Engineering an antibody Fv against a bacterial DUF433 protein

The binder covers a largely helical surface of a bacterial DUF433 domain-containing protein, together with the neighbouring loops and the end of the chain. Nonpolar side chains lie there among amides and charged groups. The binder is an antibody Fv, made of the variable domains of a heavy chain (HC) and a light chain (LC).

Target sequence: MELSHIPHEQSIIHKTPGICGGYACIRNTRIPVWTLVALRKQGATEQELLKNYPDLSLDDLTTVWGYYYNNKSEIDRAITEMDN

Starting design: VH: QVQLQQSGPRLVRPSQTLSLTCAISGDSISSSFVIWSWIRQSPSRGLEWLGRTYKINTWTNKYAVSVESRITVNPDTSRNQFTLQLNSVTPEDTALYYCARSMPRSGSGTALEYWGQGTLVTVSS VL: QSALTQPASVSGSPGQSITISCTGTSSDIGRGRYVHWYQQHPDKAPKVLLYEDDERPSGVSSRFSGSKSGNTASLTISGLQAEDQADYHCQSGGIFSRWVFGGGTKLTVL

In silico complex, binder last:
């Protein structure tokens, strides 16, 4: 049985009830997709993100951006709810 | 080791501007994702967050609603420090003032890990 | 703007467990915003005790634990010791939002 048939983004982005309000997080971290997207929108470079989140890889960020582009309304709503 | 050293006057007259300085050692004011804040504490109000500044690409500020018309927080990169200016003070602004630095490596990064020693400021005639 | 609500005081005996609540609204804690906890001894600056609801910094005893449900975060201190007598403050807010502290709780160890 090959685990390679699991969609990459779905196997990496997790929503866990009771953790971070249930918002999408990268892997088993407590780092929400909405946080990374919000920082990127404020002008953070990928190098700055990786420096400040050493548990993340560039592949993780690529996955986060892909998730955002496919789930834009979800993440934009999360930013609005958590930033206010 | 990060240390925050506060300086500034202990007595300010009503209607004047309260100015405090927080000098940073063991870190740079320009560190990305690090949040530099001012907090005050009084018996009647407890801890009260006043405002913060941080740099990602540019410097960005956010202030508490209660003081936003009177407050300015300024980074000073050449001296590795940041300042608080609070205009038009009244006796209600009498408090113990702290500067603080966030924890940069976790989640949202909004917990305040390093605190200055505190400066008791009295506003009276 | 809106303060988080904490009990003004809590007391317990050595060896007991106590819980300090921190209640906000659906606009802050109820949205899943992180809560941080600070311990403050007399004449000292606050020290971070827990961050991100339940994470302990290095050097903080496992007797301190946190939880969050609905609009309320809780700090639990087990096996109370005399040195735990202090003020405890909760804080909430996002990286881009305004922040707010609770009113503080004085813990007395009898």
């Amino acid at each position: 049985m090959e685990l390679s048939h699991i969609p990459h983004e779905q196997s990496i982005i997790h929503k866990t009830p009771g953790i971070c309000g249930g918002y999408a997080c990268i892997r088993n971290t407590r780092i929400p997709v909405w946080t990374l997207v919000a920082l990127r929108k404020q002008g953070a470079t990928e190098q700055e993100l990786l420096k400040n989140y050493p548990d993340l890889s560039l592949d993780d960020l690529t996955t986060v951006w892909g998730y955002y582009y496919n789930n834009k309304s979800e993440i934009d709503r999360a930013i609005t709810e958590m930033d206010n | 080791q990060v240390q925050l050293q506060q300086s500034g006057p202990r007595l300010v007259r009503p209607s004047q501007t309260l100015s405090l300085t927080c000098a940073i050692s063991g870190d740079s004011i320009s560190s990305s994702f690090v949040i530099w804040s001012w907090i005050r504490q009084s018996p009647s109000r407890g801890l009260e967050w006043l405002g913060r500044t941080y740099k990602i690409n540019t410097w960005t500020n956010k202030y508490a609603v209660s003081v936003e018309s009177r407050i300015t927080v300024n980074p000073d990169t050449s001296r590795n420090q940041f300042t608080l200016q609070l205009n038009s003070v009244t006796p209600e602004d009498t408090a113990l003032y702290y500067c603080a630095r966030s924890m940069p490596r976790s989640g949202s990064g909004t917990a305040l890990e390093y605190w200055g020693q505190g400066t008791l400021v009295t506003v009276s005639s | 703007q809106s303060a988080l609500t904490q009990p003004a005081s809590v007391s317990g005996s050595p060896g007991q467990s106590i819980t300090i609540s921190c209640t906000g609204t659906s606009s802050d804690i109820g949205r899943g915003r992180y809560v941080h906890w600070y311990q403050q001894h007399p004449d000292k600056a606050p020290k971070v005790l827990l961050y991100e609801d339940d994470e302990r910094p290095s050097g903080v005893s496992s007797r301190f634990s946190g939880s969050k449900s609905g609009n309320t975060a809780s700090l639990t201190i087990s096996g109370l010791q005399a040195e735990d007598q202090a003020d405890y403050h909760c804080q909430s807010g996002g990286i881009f939002s305004r922040w707010v502290f609770g009113g503080g709780t004085k813990l007395t160890v009898l």

Binder residues always carry HC or LC, and all others belong to the target. Numbering is sequential along each chain and follows no antibody scheme. All structures and outcomes here are computed from models of the interface, not measured.

At the start, HC Phe33 and LC Phe96 both rest against Leu39, while HC Tyr54 and HC Ile56 meet Gln42. LC Glu52, LC Asp54 and LC Glu55 form salt bridges with Arg30. Each variant is made from, and compared with, the best design so far, called the template.

1. Together, LC R33Y, LC F96D and LC S97T are predicted to make the binder far looser than the template. In the template, LC Arg33 of CDR-L1 lies against Met82 and hydrogen-bonds to the Asn84 backbone. In CDR-L3, LC Ser97 touches Asp83, and LC Phe96 covers Ala38, Leu39, Gln42 and Asp83. The variant has no reliable pose, so its contacts are unknown. Replacing an aromatic ring with a carboxylate beside nonpolar residues and another acid is plausibly costly, but the three edits cannot be judged separately. None is kept.

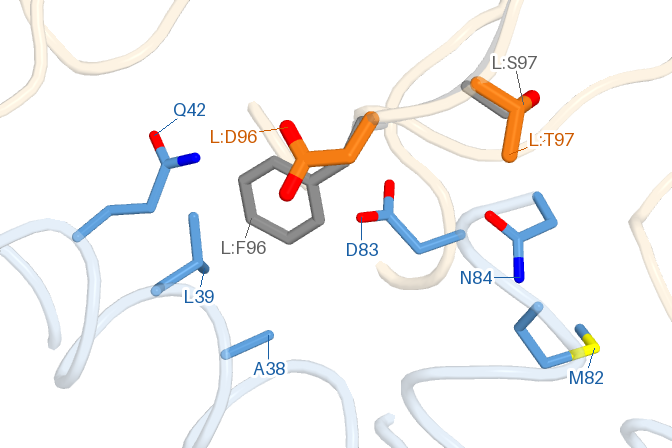
LC F96D and LC S97T, laid onto the template's pose near Ala38, Leu39, Gln42 and Asp83, with old side chains gray, new ones orange and target residues blue. In every panel, a dashed line is a polar contact in that particular model; the text counts only contacts that most of the models share.

2. The prediction for HC G107S is probably no real difference in affinity. In CDR-H3, the glycine backbone hydrogen-bonds to Tyr53. Serine instead bonds to the Arg30 backbone and sits against Arg30 and Ile31. One polar contact appears to replace another of similar worth, and the template stays as it is.

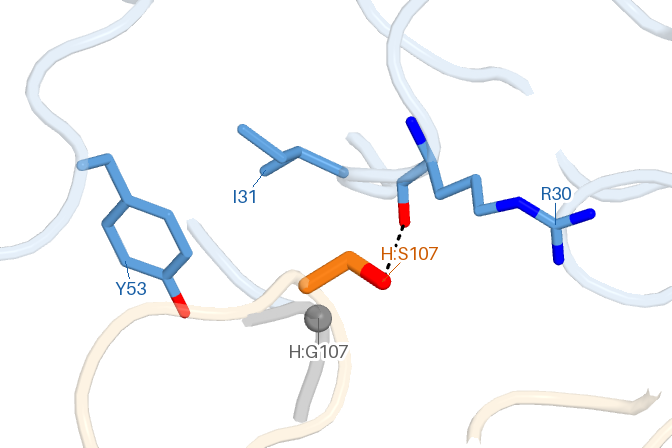
HC G107S with the target's Arg30, Ile31 and Tyr53.

3. The variant with HC S32Q, HC T60L and HC G107V is modelled as probably looser than the template. Beforehand, HC Ser32 in CDR-H1 hydrogen-bonds to Glu48, HC Gly107 bonds to Tyr53, and HC Thr60 in CDR-H2 has no stable contact. The variant cannot be placed on the target with confidence. The longer glutamine may fit poorly, or the branched valine may restrict its loop, but neither effect is isolated. All three edits are dropped.

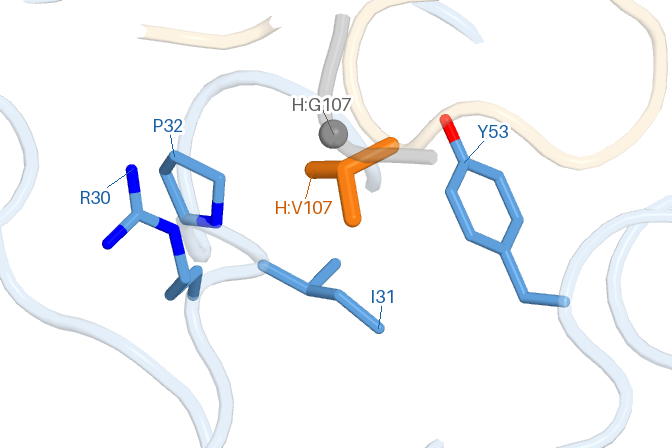
HC G107V near the target's Arg30, Ile31, Pro32 and Tyr53.

4. HC F33A is expected to make the binder looser than the template. The phenylalanine ring in CDR-H1 spans Leu39, Ala44, Glu48, Leu49 and Asn52, whereas alanine reaches only Asn52. A new hydrogen bond from the HC Ser32 backbone to Asn52 does not make up the difference. The ring's value probably lies in burying nonpolar surface, especially the leucines, which a methyl group is too small to cover. Phenylalanine stays.

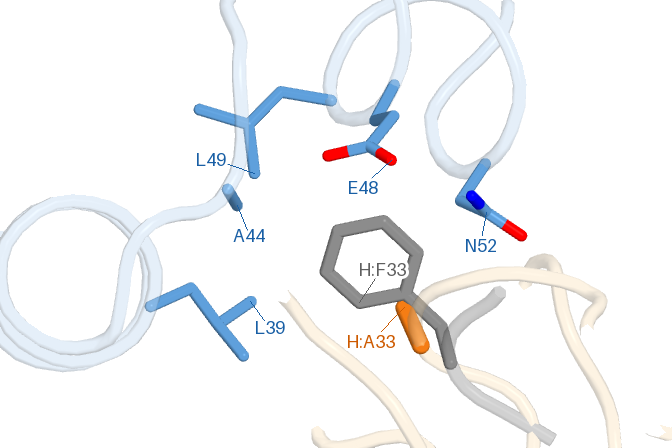
HC F33A among the target's Leu39, Ala44, Glu48, Leu49 and Asn52.

5. For HC F33Y, HC I56Y and LC R31F together, the prediction is a large loss in affinity. In the template, HC Phe33 occupies the patch around Leu39 and Leu49, HC Ile56 in CDR-H2 meets Gln42 and Ala44, and LC Arg31 in CDR-L1 lies against Glu81. No dependable pose emerges for the variant. The two tyrosines may crowd neighbouring sites, and the arginine's removal takes a positive charge away from an acid. Any of these could contribute, and the template is unchanged.

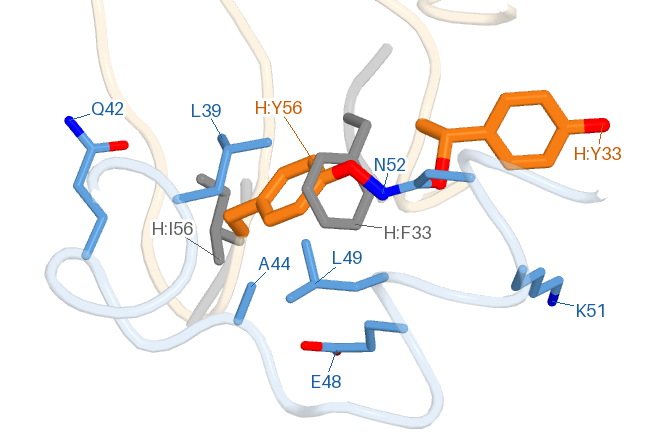
HC F33Y and HC I56Y beside the target's Leu39, Gln42, Ala44, Glu48, Leu49 and Asn52.

6. The LC I95M variant is modelled as probably tighter than the template. The isoleucine in CDR-L3 only grazes Leu39, while methionine packs against it. Its longer, unbranched side chain presumably closes a gap while keeping the contact nonpolar. Nearby, LC Arg98 gains a hydrogen bond to the Asn84 backbone, and LC Arg33 shifts its bond from that backbone to the side chain. This variant becomes the template.

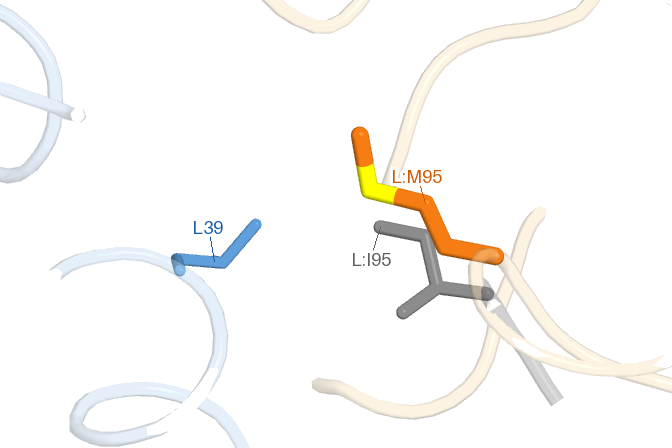
LC I95M next to the target's Leu39.

7. HC G107S, HC S108G and LC G94T are together predicted to make the binder tighter than the template. LC Gly94 in CDR-L3 has no lasting contact, but threonine packs against Trp34 and Met82 and hydrogen-bonds to the Met82 backbone. Its methyl and hydroxyl groups suit such a mixed site. Neither edited HC residue holds a steady contact afterwards, although HC Ser106 gains a backbone-to-backbone bond with Asn52. The bonds from HC Gly107 to Tyr53 and HC Ser32 to Glu48 disappear, as does the contact of HC Phe33 with Ala44. The threonine is an attractive explanation, but a reshaped CDR-H3 could also matter. All three edits enter the template.

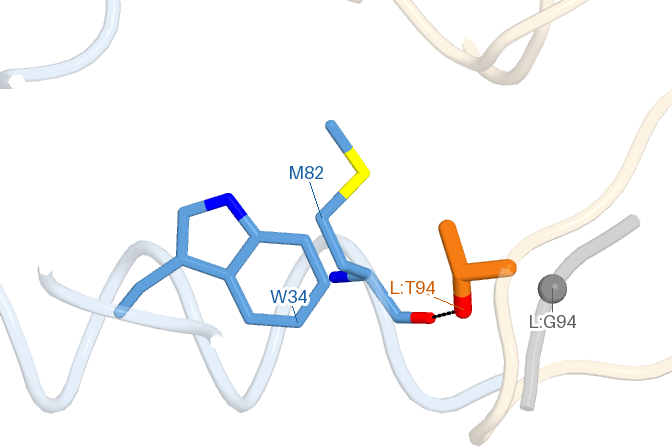
LC G94T with the target's Trp34 and Met82.

8. The computed result for LC F96W is probably no real difference in affinity. Both rings cover Trp34, Thr35, Ala38, Leu39, Gln42 and Asp83, and tryptophan adds a hydrogen bond to Gln42. Gains elsewhere, including a salt bridge from LC Asp53 to Arg30, come with losses such as the bond from HC Ser106 to Asn52. The site seems to accept either aromatic ring without rewarding the larger. The template keeps phenylalanine.

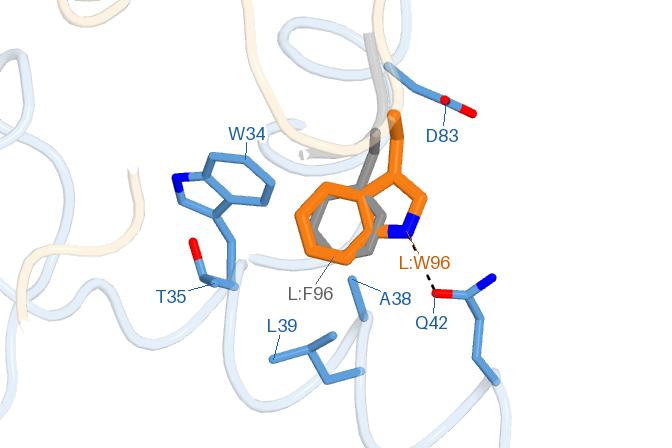
LC F96W against the target's Trp34, Thr35, Ala38, Leu39, Gln42 and Asp83.

9. The variant carrying HC F33N, HC Y54M and LC G32A is modelled as probably looser than the template. HC Asn33 keeps the contact with Asn52 but gives up Leu39, Glu48 and Leu49. In CDR-H2, HC Met54 loses the tyrosine's packing and hydrogen bond with Gln42. In CDR-L1, LC Ala32 reaches Tyr23, where glycine only brushed Cys20, Gly21 and Met82, and LC Arg31 loses a salt bridge to Glu81. The uncovered leucines recall HC F33A, though the other edits may share the blame. None is retained.

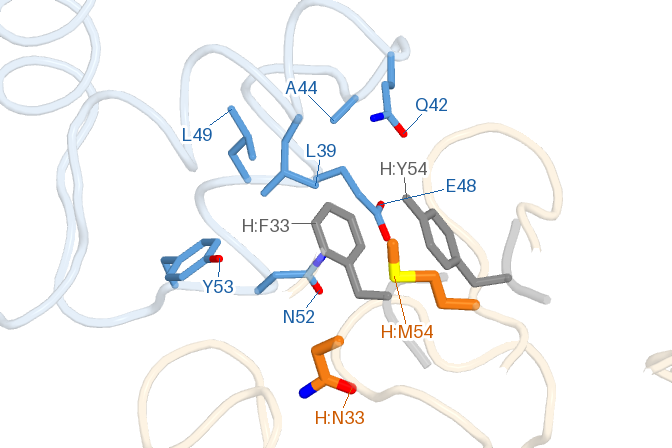
HC F33N and HC Y54M near the target's Leu39, Gln42, Glu48, Leu49 and Asn52.

10. HC R105L is expected to leave the binder neither tighter nor looser. The arginine in CDR-H3 lies against Tyr53 and hydrogen-bonds to it, while leucine only skims Leu39 and Tyr53. Meanwhile HC Ile56 gains contact with Leu39, and HC Ser106 bonds to the Asn52 backbone through its side chain instead of its backbone. These adjustments may compensate, or the arginine's contacts may be worth little. The edit is not adopted.

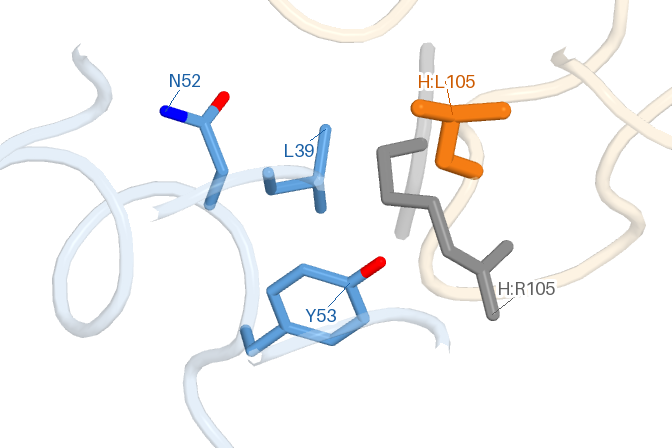
HC R105L with the target's Leu39, Asn52 and Tyr53.

11. For LC M95I, the prediction is a probable loss in affinity. Restoring isoleucine reduces the packing against Leu39 to a glancing touch, and LC Arg98 now bonds to the Asn84 backbone through its own backbone. The reversal agrees with variant 6 in a different sequence background, which strengthens the inference that reaching Leu39 matters. Methionine stays.

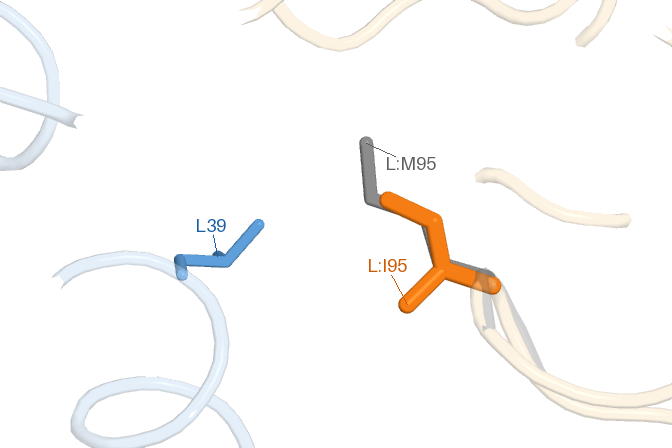
LC M95I next to the target's Leu39.

12. The LC E52Q variant is modelled as probably indistinguishable from the template. This CDR-L2 residue forms a salt bridge with Arg30 in the starting design, but in the current template it bonds to Arg30 only through its backbone. Glutamine preserves that bond, which may explain why removing the charge matters so little. The template retains glutamate.

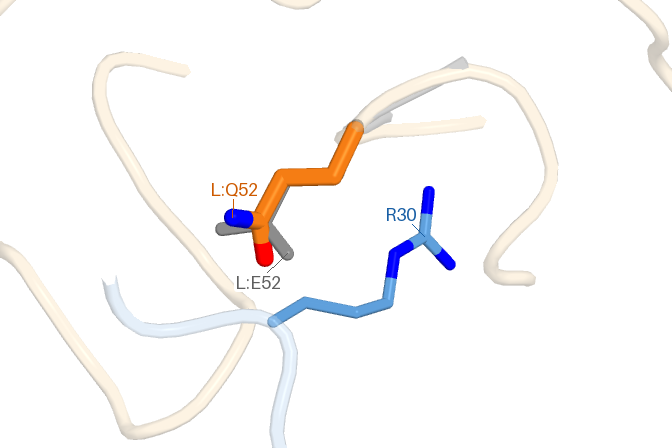
LC E52Q beside the target's Arg30.

13. HC N57S is predicted to make the binder tighter than the template. Asparagine and serine at this CDR-H2 position both rest against Gly43, so the local contacts do not explain the gain. Elsewhere, HC Ser32 recovers its bond to Glu48 and LC Ser97 meets Asn84. LC Arg98 switches to a backbone-to-backbone bond with Asn84, while LC Arg33 loses its bond there. The smaller side chain may let the Fv settle differently. This variant becomes the template.

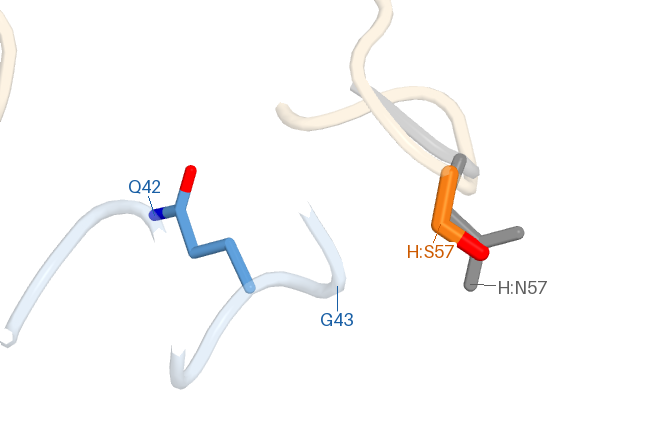
HC N57S with the target's Gln42 and Gly43.

14. The computed result for HC I56L is probably a loss in affinity. Isoleucine touches Gln42, Gly43 and Ala44, whereas leucine misses Gly43. The two side chains have the same size and similar hydrophobicity, so shape is the likely cause. Branching close to the backbone seems to fit better where the target's helix turns into a loop. Isoleucine stays.

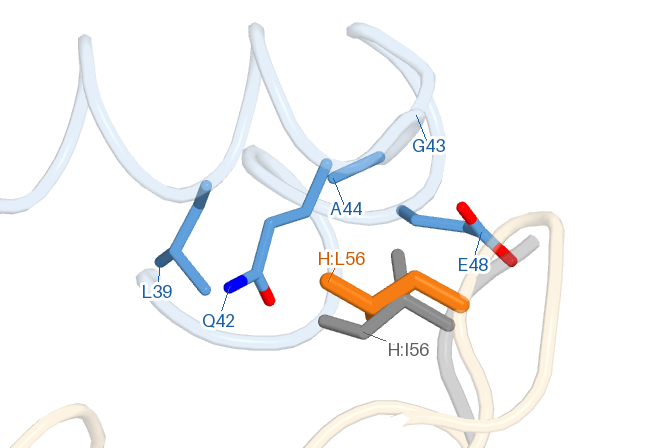
HC I56L near the target's Leu39, Gln42, Gly43, Ala44 and Glu48.

15. The HC Y54L variant is modelled as probably indistinguishable from the template. Tyrosine packs against Gln42 and hydrogen-bonds to it, while leucine makes no stable contact. LC Arg31 also loses its salt bridge to Glu81, but HC Ile56 gains packing with Leu39 and LC Glu55 with Arg30. The tyrosine appears replaceable, which suggests that its removal alone does not account for variant 9. The template is unchanged.

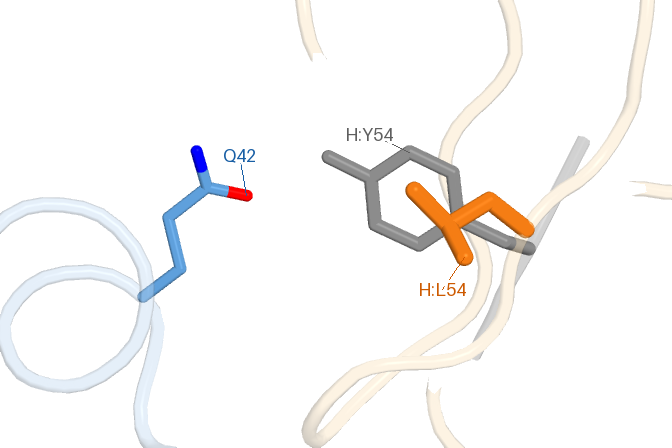
HC Y54L beside the target's Gln42.

The best design is variant 13, which carries HC N57S, HC G107S, HC S108G, LC G94T and LC I95M. It is predicted to bind far more tightly than the starting design, and its interface is modelled with moderate confidence.

Final design: VH: QVQLQQSGPRLVRPSQTLSLTCAISGDSISSSFVIWSWIRQSPSRGLEWLGRTYKISTWTNKYAVSVESRITVNPDTSRNQFTLQLNSVTPEDTALYYCARSMPRSSGGTALEYWGQGTLVTVSS VL: QSALTQPASVSGSPGQSITISCTGTSSDIGRGRYVHWYQQHPDKAPKVLLYEDDERPSGVSSRFSGSKSGNTASLTISGLQAEDQADYHCQSGTMFSRWVFGGGTKLTVL

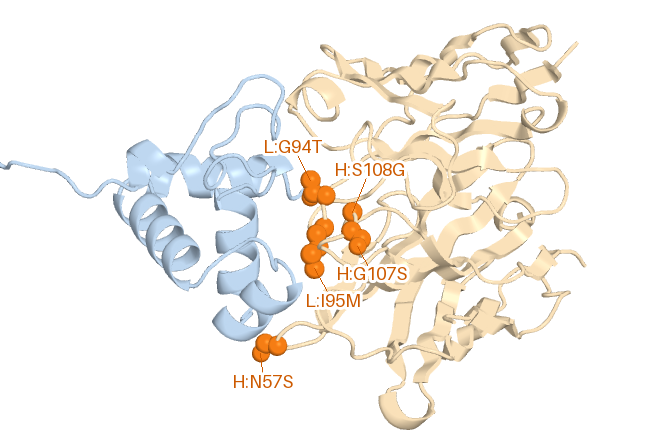
The whole final complex, with the target pale blue, the binder pale orange and the side chains that differ from the start shown as orange spheres.

Against this target, the predictions favor well-fitted nonpolar packing around Leu39. That means phenylalanine at HC 33, the reach of methionine at LC 95, and an aromatic ring at LC 96, where phenylalanine and tryptophan serve about equally. Beside Gly43, they favor isoleucine at HC 56 and a small serine at HC 57. Threonine at LC 94 suits Trp34 and Met82, although its support comes only in combination with HC Ser107 and HC Gly108.

Polar contacts surround this core, with LC Asp54 and LC Glu55 pairing with Arg30, LC Arg31 with Glu81, and HC Lys62 with Asp83. These pairs are not tested singly, while HC Tyr54, HC Arg105 and the charge at LC 52 can each be replaced with little predicted effect. The predictions argue against a small side chain at HC 33, isoleucine at LC 95 and leucine at HC 56. With less certainty about the cause, they also disfavor the combinations that put an acid at LC 96, tyrosines at HC 33 and HC 56, or valine at HC 107.